# Editing a minibinder against a polymerase nucleotidyl transferase domain-containing protein

The target was a polymerase nucleotidyl transferase domain-containing protein from unclassified Candidatus Sumerlaeota.

Target sequence: MTVRNRNIDISDEKIEAFCRKWKIRELSLFGSVLREDFGPESDVDFLVVFAPEANWSLLDVIGAEQELSALLGRPVDLVEKQVVKNSANWIRRRHILNTARTVYDG

Starting binder sequence: SKEKEKKLNRLRAKMKRLKRRMNKDMSEIIALYKALKSSEGSGSESSKEEIEEKILYLIAEYQDYKKEYLELEKLLKDVEAQ

Here is the predicted structure of the unmutated complex.
């Protein structure tokens, strides 16, 4: 299976290898990649849950983000699910959490 | 120093992308506000509510991006000082 979403094309094996390397328990798509207004310059937004034993710094997460961007051939934004859950911006919090589409569940 | 420069380049690239997203959000907010004004005499109430909800979402997104940008700016300065 090489396509999980009509707007991006990456093998399940590559996603799995990336997630194992970075100790990711859950990886989900959200934002414009799930919509018809997704274009060639659009970032691909991912919601991520790291395993409890992962203790990544902000720089580590940016590094993981750039590695995934290289795998997809497009800019990527990795957003931690807990950061969204803790956001005071309830409109964005509700929308992201209700619309996210899981692509990896370890 | 090569490791430091890699960290700085990563941070600068992320900050540039955040700024681009903030600018796009602001442009879209302005366009939707104009659409809202144009529909006041002839639009349906549900269509108007949909536009208003999108504007509120984009404002929230802009604010979250700005918060992240300021965080990265502080981290950039810390890395530069090392």
């Amino acid at each position: 299976m090489t396509v999980r979403n009509r707007n991006i094309d990456i093998s399940d094996e590559k996603i799995e290898a990336f997630c194992r390397k970075w100790k990711i328990r859950e990886l989900s798509l959200f934002g414009s990649v799930l919509r018809e207004d997704f274009g060639p310059e659009s970032d691909v937004d991912f919601l991520v849950v790291f395993a409890p034993e992962a203790n990544w710094s902000l720089l580590d997460v940016i590094g993981a983000e750039q590695e995934l961007s290289a795998l997809l051939g497009r800019p990527v934004d990795l957003v931690e699910k807990q950061v969204v859950k803790n956001s005071a911006n309830w409109i964005r919090r509700r929308h992201i959490l209700n619309t996210a589409r899981t692509v990896y569940d370890g | 120093s090569k490791e430091k420069e890699k960290k700085l380049n990563r941070l600068r690239a992320k900050m540039k992308r955040l700024k681009r997203r903030m600018n796009k959000d602001m442009s879209e907010i302005i366009a939707l506000y104009k659409a809202l004004k144009s529909s006041e005499g002839s639009g349906s109430e549900s269509s108007k509510e949909e536009i208003e909800e999108k504007i509120l979402y984009l404002i929230a997104e802009y604010q979250d991006y700005k918060k992240e940008y300021l965080e990265l700016e502080k981290l950039l300065k810390d890395v530069e000082a090392q």

All structures and binding effects were computed rather than measured, and may be mistaken.

## Arg10→His and Glu61→Tyr

In the starting binder, Arg10 on helix 1 lay against target Gln66, and Glu61 on helix 2 formed a salt bridge with target Arg92. With histidine and tyrosine in their places, predicted binding declined. The mutant could not be placed reliably on the target, so the loss of Glu61's charge was only a possible cause.

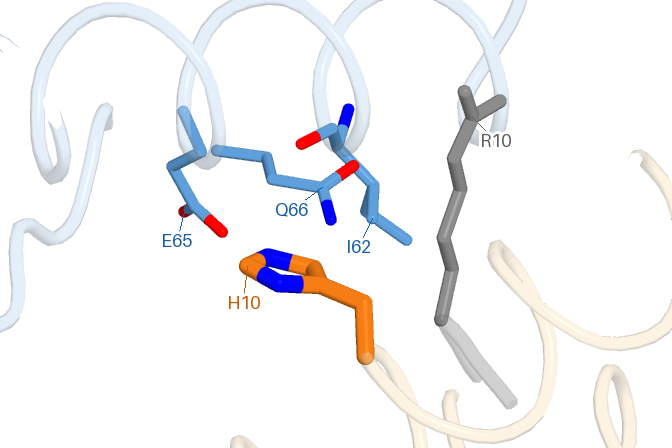
Arg10→His near target Ile62, Glu65 and Gln66, with the old side chain gray, the new one orange and target residues blue. These views use one predicted model apiece and draw its polar contacts as dashes; the text goes by what most predictions agree on, which may be fewer bonds.

## Arg10→Leu

Binder Arg10, beside target Gln66, was next changed to leucine. The predicted effect on affinity was beneficial, and this mutant became the running best. Leu10 kept that contact and added target Ile62, suggesting a gain from burying nonpolar surface. Elsewhere, binder Asp64 gained a hydrogen bond to target Ser87, while binder Arg17 lost its salt bridge to target Asp43.

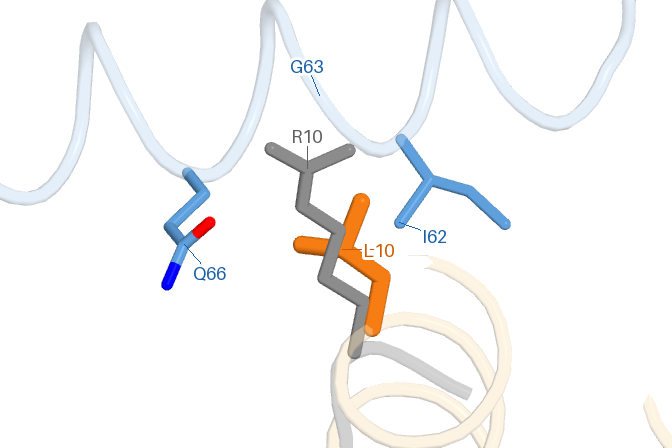
Arg10→Leu with target Ile62, Gly63 and Gln66.

## Tyr65→Lys

Tyr65, on binder helix 2, only grazed target Asp77 and Arg92. Changing it to lysine compromised predicted affinity. Lys65 found no lasting partner and, despite gains elsewhere, hydrogen bonds to target Asn89 and Ser87 disappeared. The ring may have helped to seat the helix.

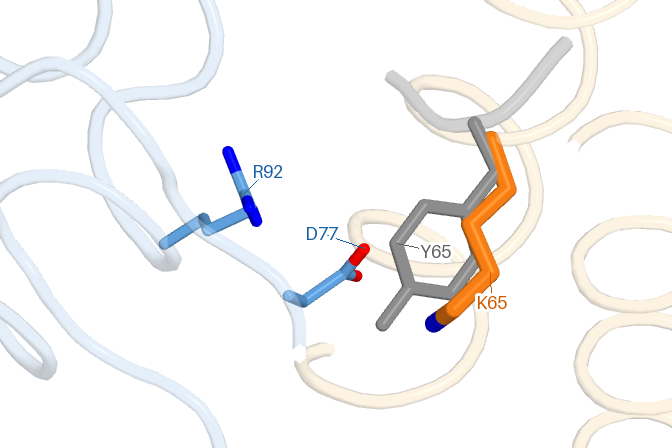
Tyr65→Lys with target Asp77 and Arg92.

## Leu72→Tyr

Leu72, which rested on target Leu58 from binder helix 2, became tyrosine. The outcome was a decline in modelled binding. Tyr72 touched both Leu58 and Ile62 of the target, so lost contact was not the explanation; its bulk or polar hydroxyl may have fitted this aliphatic patch poorly.

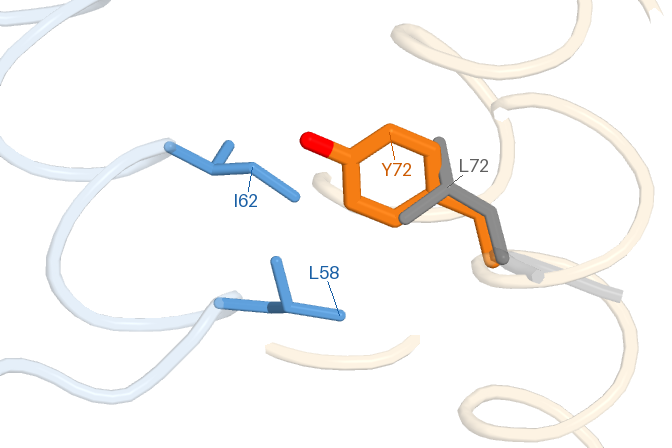
Leu72→Tyr with target Leu58 and Ile62.

## Leu72→Ile

The same binder leucine, against target Leu58, was exchanged for isoleucine. Essentially no effect on affinity was predicted, and the edit was not kept. Ile72 met target Ile62 instead, apparently trading one hydrophobic contact for a comparable one.

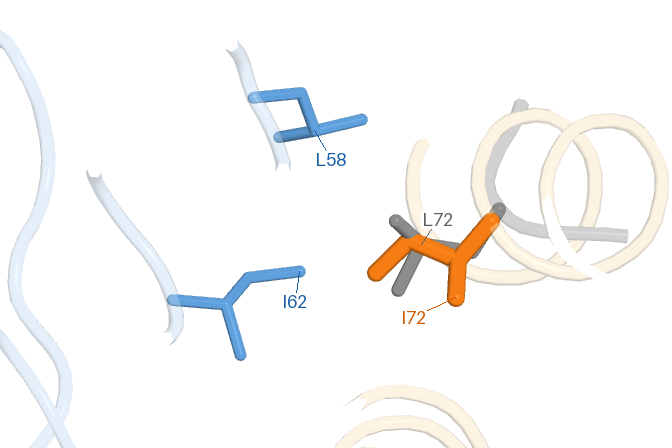
Leu72→Ile with target Leu58 and Ile62.

## Glu68→Leu

Glu68, on binder helix 2, held a negative charge close to that of target Asp77. Replacing it with leucine boosted predicted affinity, and the edit joined Leu10 in the running best. Leu68 lay against target Leu58, so the gain probably reflected relief of repulsion, added nonpolar contact, or both.

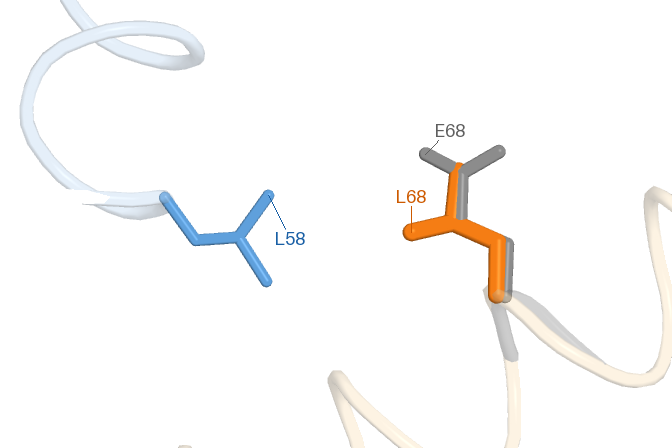
Glu68→Leu with target Leu58.

## Lys14→His and Leu56→Val

Lys14, on binder helix 1, lay across target Ile62 and Glu65 and formed salt bridges with Glu65 and Asp77; Leu56, on helix 2, touched target Ile91. With histidine and valine substituted, predicted binding fell steeply. Both isoleucine contacts survived, but His14 offered just a hydrogen bond to Glu65 in place of the bridges. The shorter, largely neutral histidine was the likelier cause, although neither edit was tested alone.

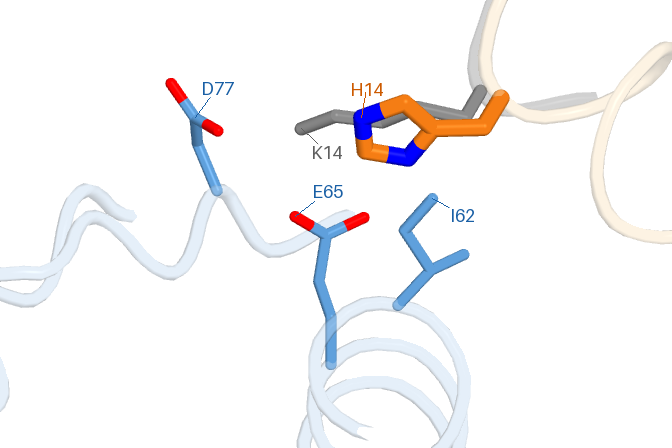
Lys14→His with target Ile62, Glu65 and Asp77.

## Arg20→Tyr and Tyr65→Phe

Arg20, on binder helix 1, paired with target Asp43, while binder Tyr65 brushed target Arg92. The computed effect of changing them to tyrosine and phenylalanine was strongly detrimental. No dependable bound arrangement emerged. Removing a positive charge opposite an aspartate was a plausible cost, but could not be separated from removing the hydroxyl at position 65.

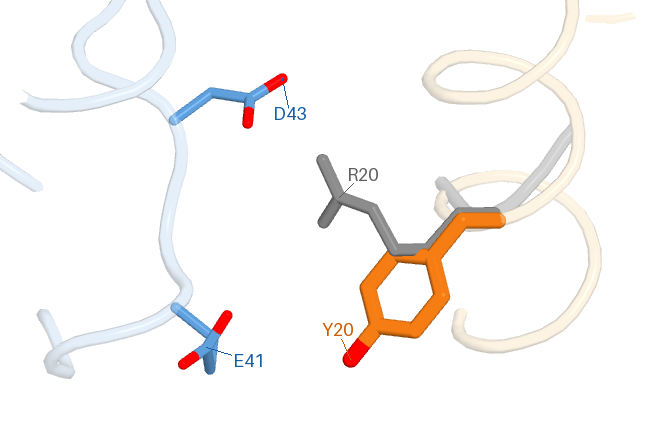
Arg20→Tyr with target Glu41 and Asp43.

## Leu56→Gly and Tyr57→Lys

On binder helix 2, Leu56 contacted target Ile91, and Tyr57 lay against target Arg92 and His95. Substituting glycine and lysine compromised expected affinity. Gly56 made no persistent contact, Lys57 met Ile91 and His95, and the salt bridges of binder Arg20 and Glu61 were lost, although Arg17 gained one. Glycine may also have loosened the helix.

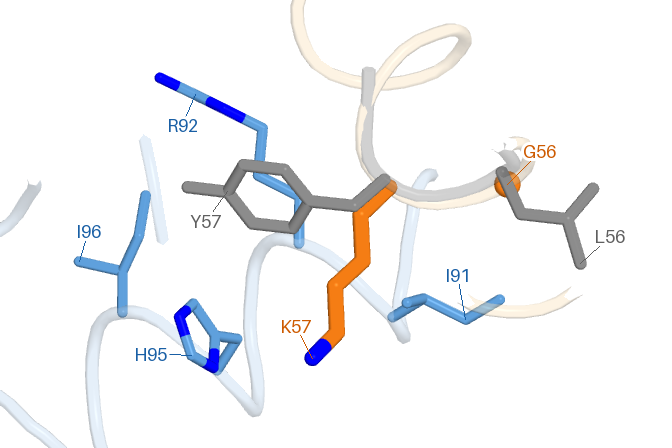
Leu56→Gly and Tyr57→Lys with target Ile91, Arg92, His95 and Ile96.

## Leu11→Lys and Lys24→Asn

On binder helix 1, Leu11, against target Leu59, became lysine, and Lys24, scarcely reaching target Ser42, became asparagine. The outcome was a large decline in predicted binding. Lys11 still touched Leu59, Asn24 had no stable partner, and binder Asp64 lost its hydrogen bond to target Ser87. Placing a charge against a hydrophobic residue was probably costly, though the edits were not separated.

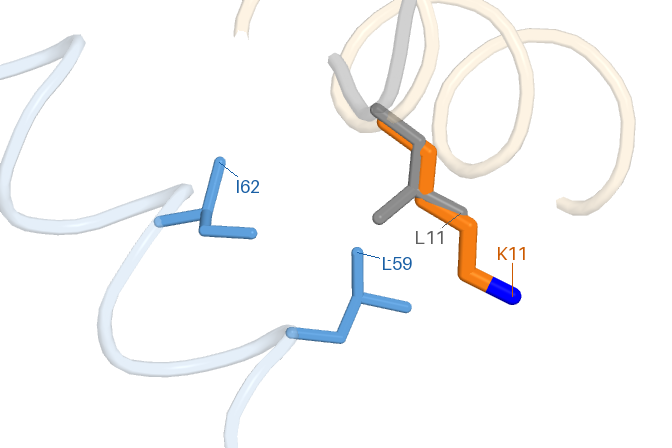
Leu11→Lys with target Leu59 and Ile62.

## Lys7→Phe and Leu72→Tyr

Lys7, early in binder helix 1, rested on target Leu59, and binder Leu72 on target Leu58. The modelled effect of introducing phenylalanine and tyrosine was severely detrimental. The complex was too uncertain for contacts to be read. Tyr72 had already been unfavorable alone and probably contributed, leaving the part played by Phe7 unknown.

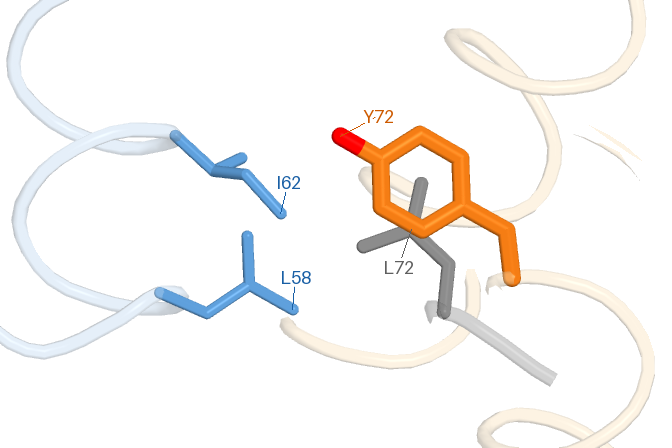
Leu72→Tyr with target Leu58 and Ile62.

## Leu11→Ile and Arg21→Asn

Binder Leu11 touched target Leu59, while Arg21, further along helix 1, formed salt bridges with target Asp43, Asp45 and Asp77. Changing them to isoleucine and asparagine greatly compromised predicted affinity. Ile11 kept its contact, but Asn21 only hydrogen-bonded to Asp43, and helix 2 lost its hydrogen bonds to target Ser87 and Asn89. A short, neutral amide presumably could not satisfy the acidic cluster, although Ile11 may have shared the cost.

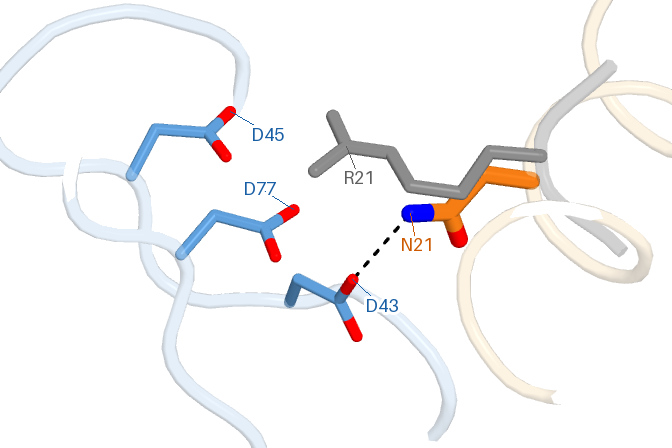
Arg21→Asn with target Asp43, Asp45 and Asp77.

## Lys54→Arg and Leu72→Val

On binder helix 2, Lys54, near the likewise positive target Arg35, became arginine, and Leu72, against target Leu58, became valine. Predicted binding improved, and both edits entered the running best. Arg54 remained near Arg35, while Val72 switched to target Ile62. Isoleucine had made that switch without benefit in an earlier background, so the contacts did not explain the gain, and neither edit could be credited alone.

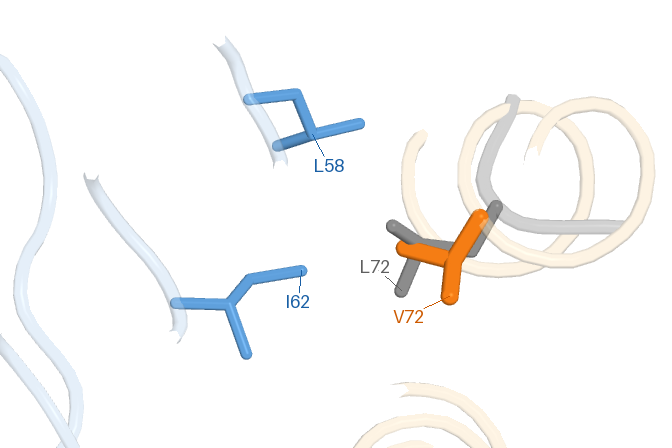
Leu72→Val with target Leu58 and Ile62.

## Tyr57→Lys

Binder Tyr57, lying on target Arg92 and His95, was now changed to lysine by itself. The expected effect on affinity was detrimental. Lys57 touched target Ile91 and hydrogen-bonded to His95, but no longer met Arg92. An aromatic ring probably suited the neighborhood of that arginine better than another positive charge.

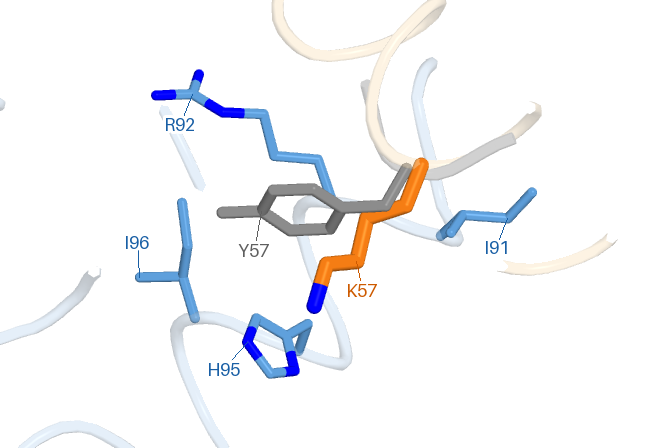
Tyr57→Lys with target Ile91, Arg92, His95 and Ile96.

## Ala13→Thr

Ala13, on binder helix 1, had no sustained target contact. Threonine there spared predicted affinity but was not adopted. It too stayed clear of the target, and new contacts from binder Arg17 to target Asp43, Asp77 and the Val76 backbone brought no evident advantage.

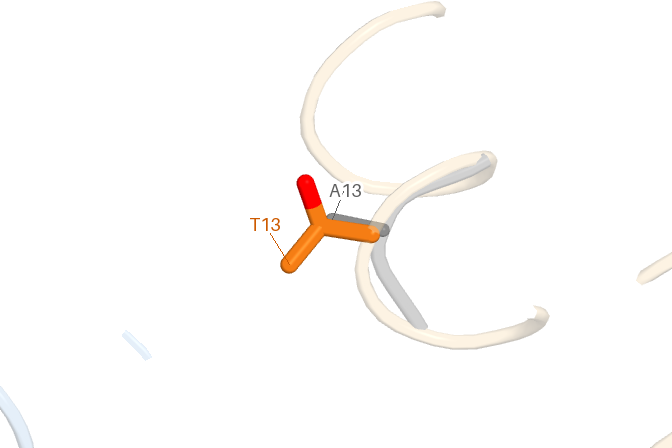
Ala13→Thr, with no target residue close enough to draw.

## Leu10→Glu

Binder Leu10, in contact with target Ile62 and Gln66, became glutamate. The result was a decline in computed binding. Glu10 retained only Gln66, as the original arginine had, supporting the inference that this position benefited from nonpolar contact with Ile62.

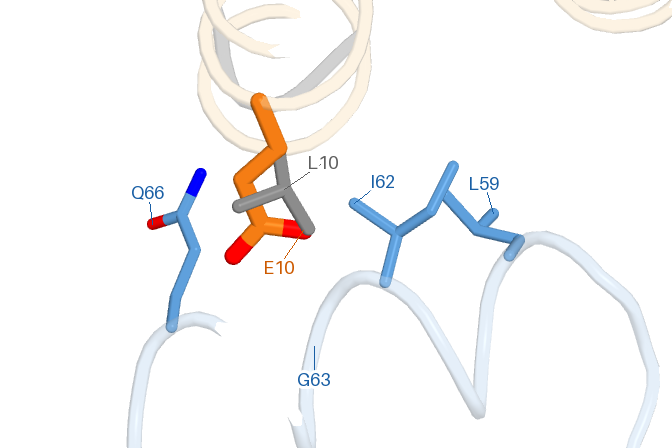
Leu10→Glu with target Leu59, Ile62, Gly63 and Gln66.

## Tyr33→Arg

Tyr33, on binder helix 1 and without a regular target partner, became arginine. No appreciable effect on affinity was expected, and the running best stood. Arg33 also found no partner, which probably explained the tolerance.

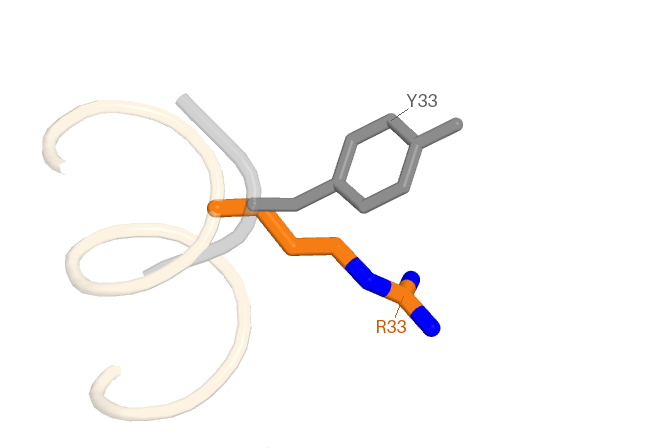
Tyr33→Arg, with no target residue near enough to show.

## Met26→Ser and Glu40→Arg

Neither binder Met26, in helix 1, nor Glu40, in the loop, consistently touched the target. Serine and arginine at these positions left predicted affinity about the same and were not retained. Both new residues apparently lay outside the interface as well.

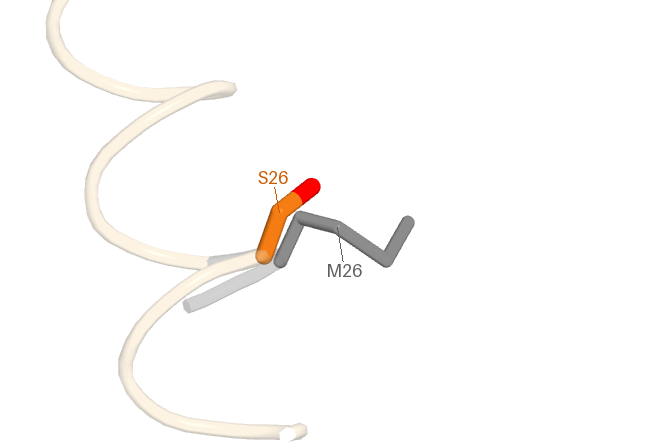
Met26→Ser, with no target residue within drawing range.

## Lys24→Arg

Binder Lys24, in marginal contact with target Ser42, became arginine. Modelled binding was essentially unchanged, so lysine stayed. Arg24 hydrogen-bonded to the backbone of target Glu41, but a bond to this loop may have offered little over bonding to water.

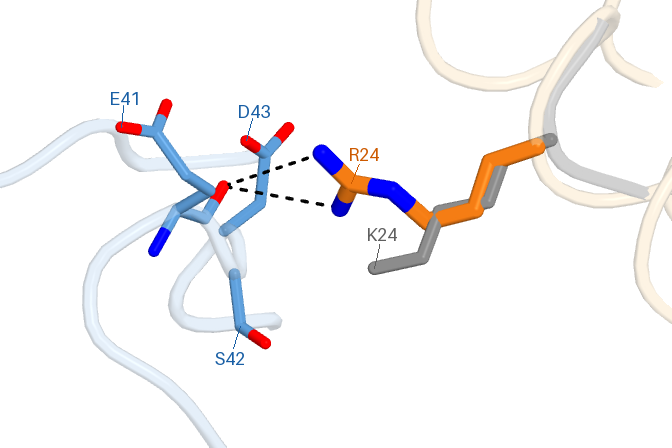
Lys24→Arg with target Glu41, Ser42 and Asp43.

## The resulting design and the target's preferences

The best design overall carried Arg10→Leu, Lys54→Arg, Glu68→Leu and Leu72→Val. It was predicted to bind far better than the starting design, with a confidently modelled interface.

Final binder sequence: SKEKEKKLNLLRAKMKRLKRRMNKDMSEIIALYKALKSSEGSGSESSKEEIEERILYLIAEYQDYKKLYLEVEKLLKDVEAQ

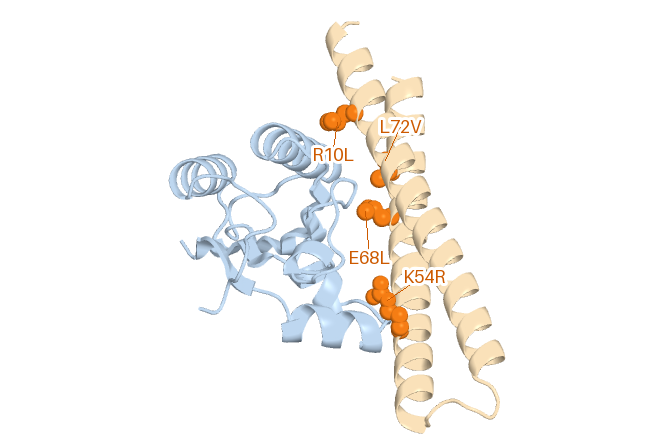
The final complex, with the target pale blue, the binder pale orange and side chains that differ from the start as orange spheres.

The predictions favored long, positive side chains at binder positions 14, 17, 20 and 21, facing target Asp43, Asp45, Glu65 and Asp77. Every mutant that neutralized one of them fared far worse, although each carried a second edit and Arg17 was never varied.

Around target Leu58, Leu59 and Ile62, they favored aliphatic binder residues: leucine at 10, 11, 68 and the unedited 75, and valine, leucine or isoleucine at 72. Leu68's contact with Leu58 was not seen in the final model, so its value may have lain mainly in removing an acid. Further along the interface, the binder's hydrophobic Leu56, aromatic Tyr57, small Ala60 and acidic Glu61 and Asp64 engaged target Asn89, Ile91, Arg92 and His95.

The predictions argued against charge at binder position 10 and probably 11, an acid at 68, tyrosine at 72, and lysine at 57 or 65.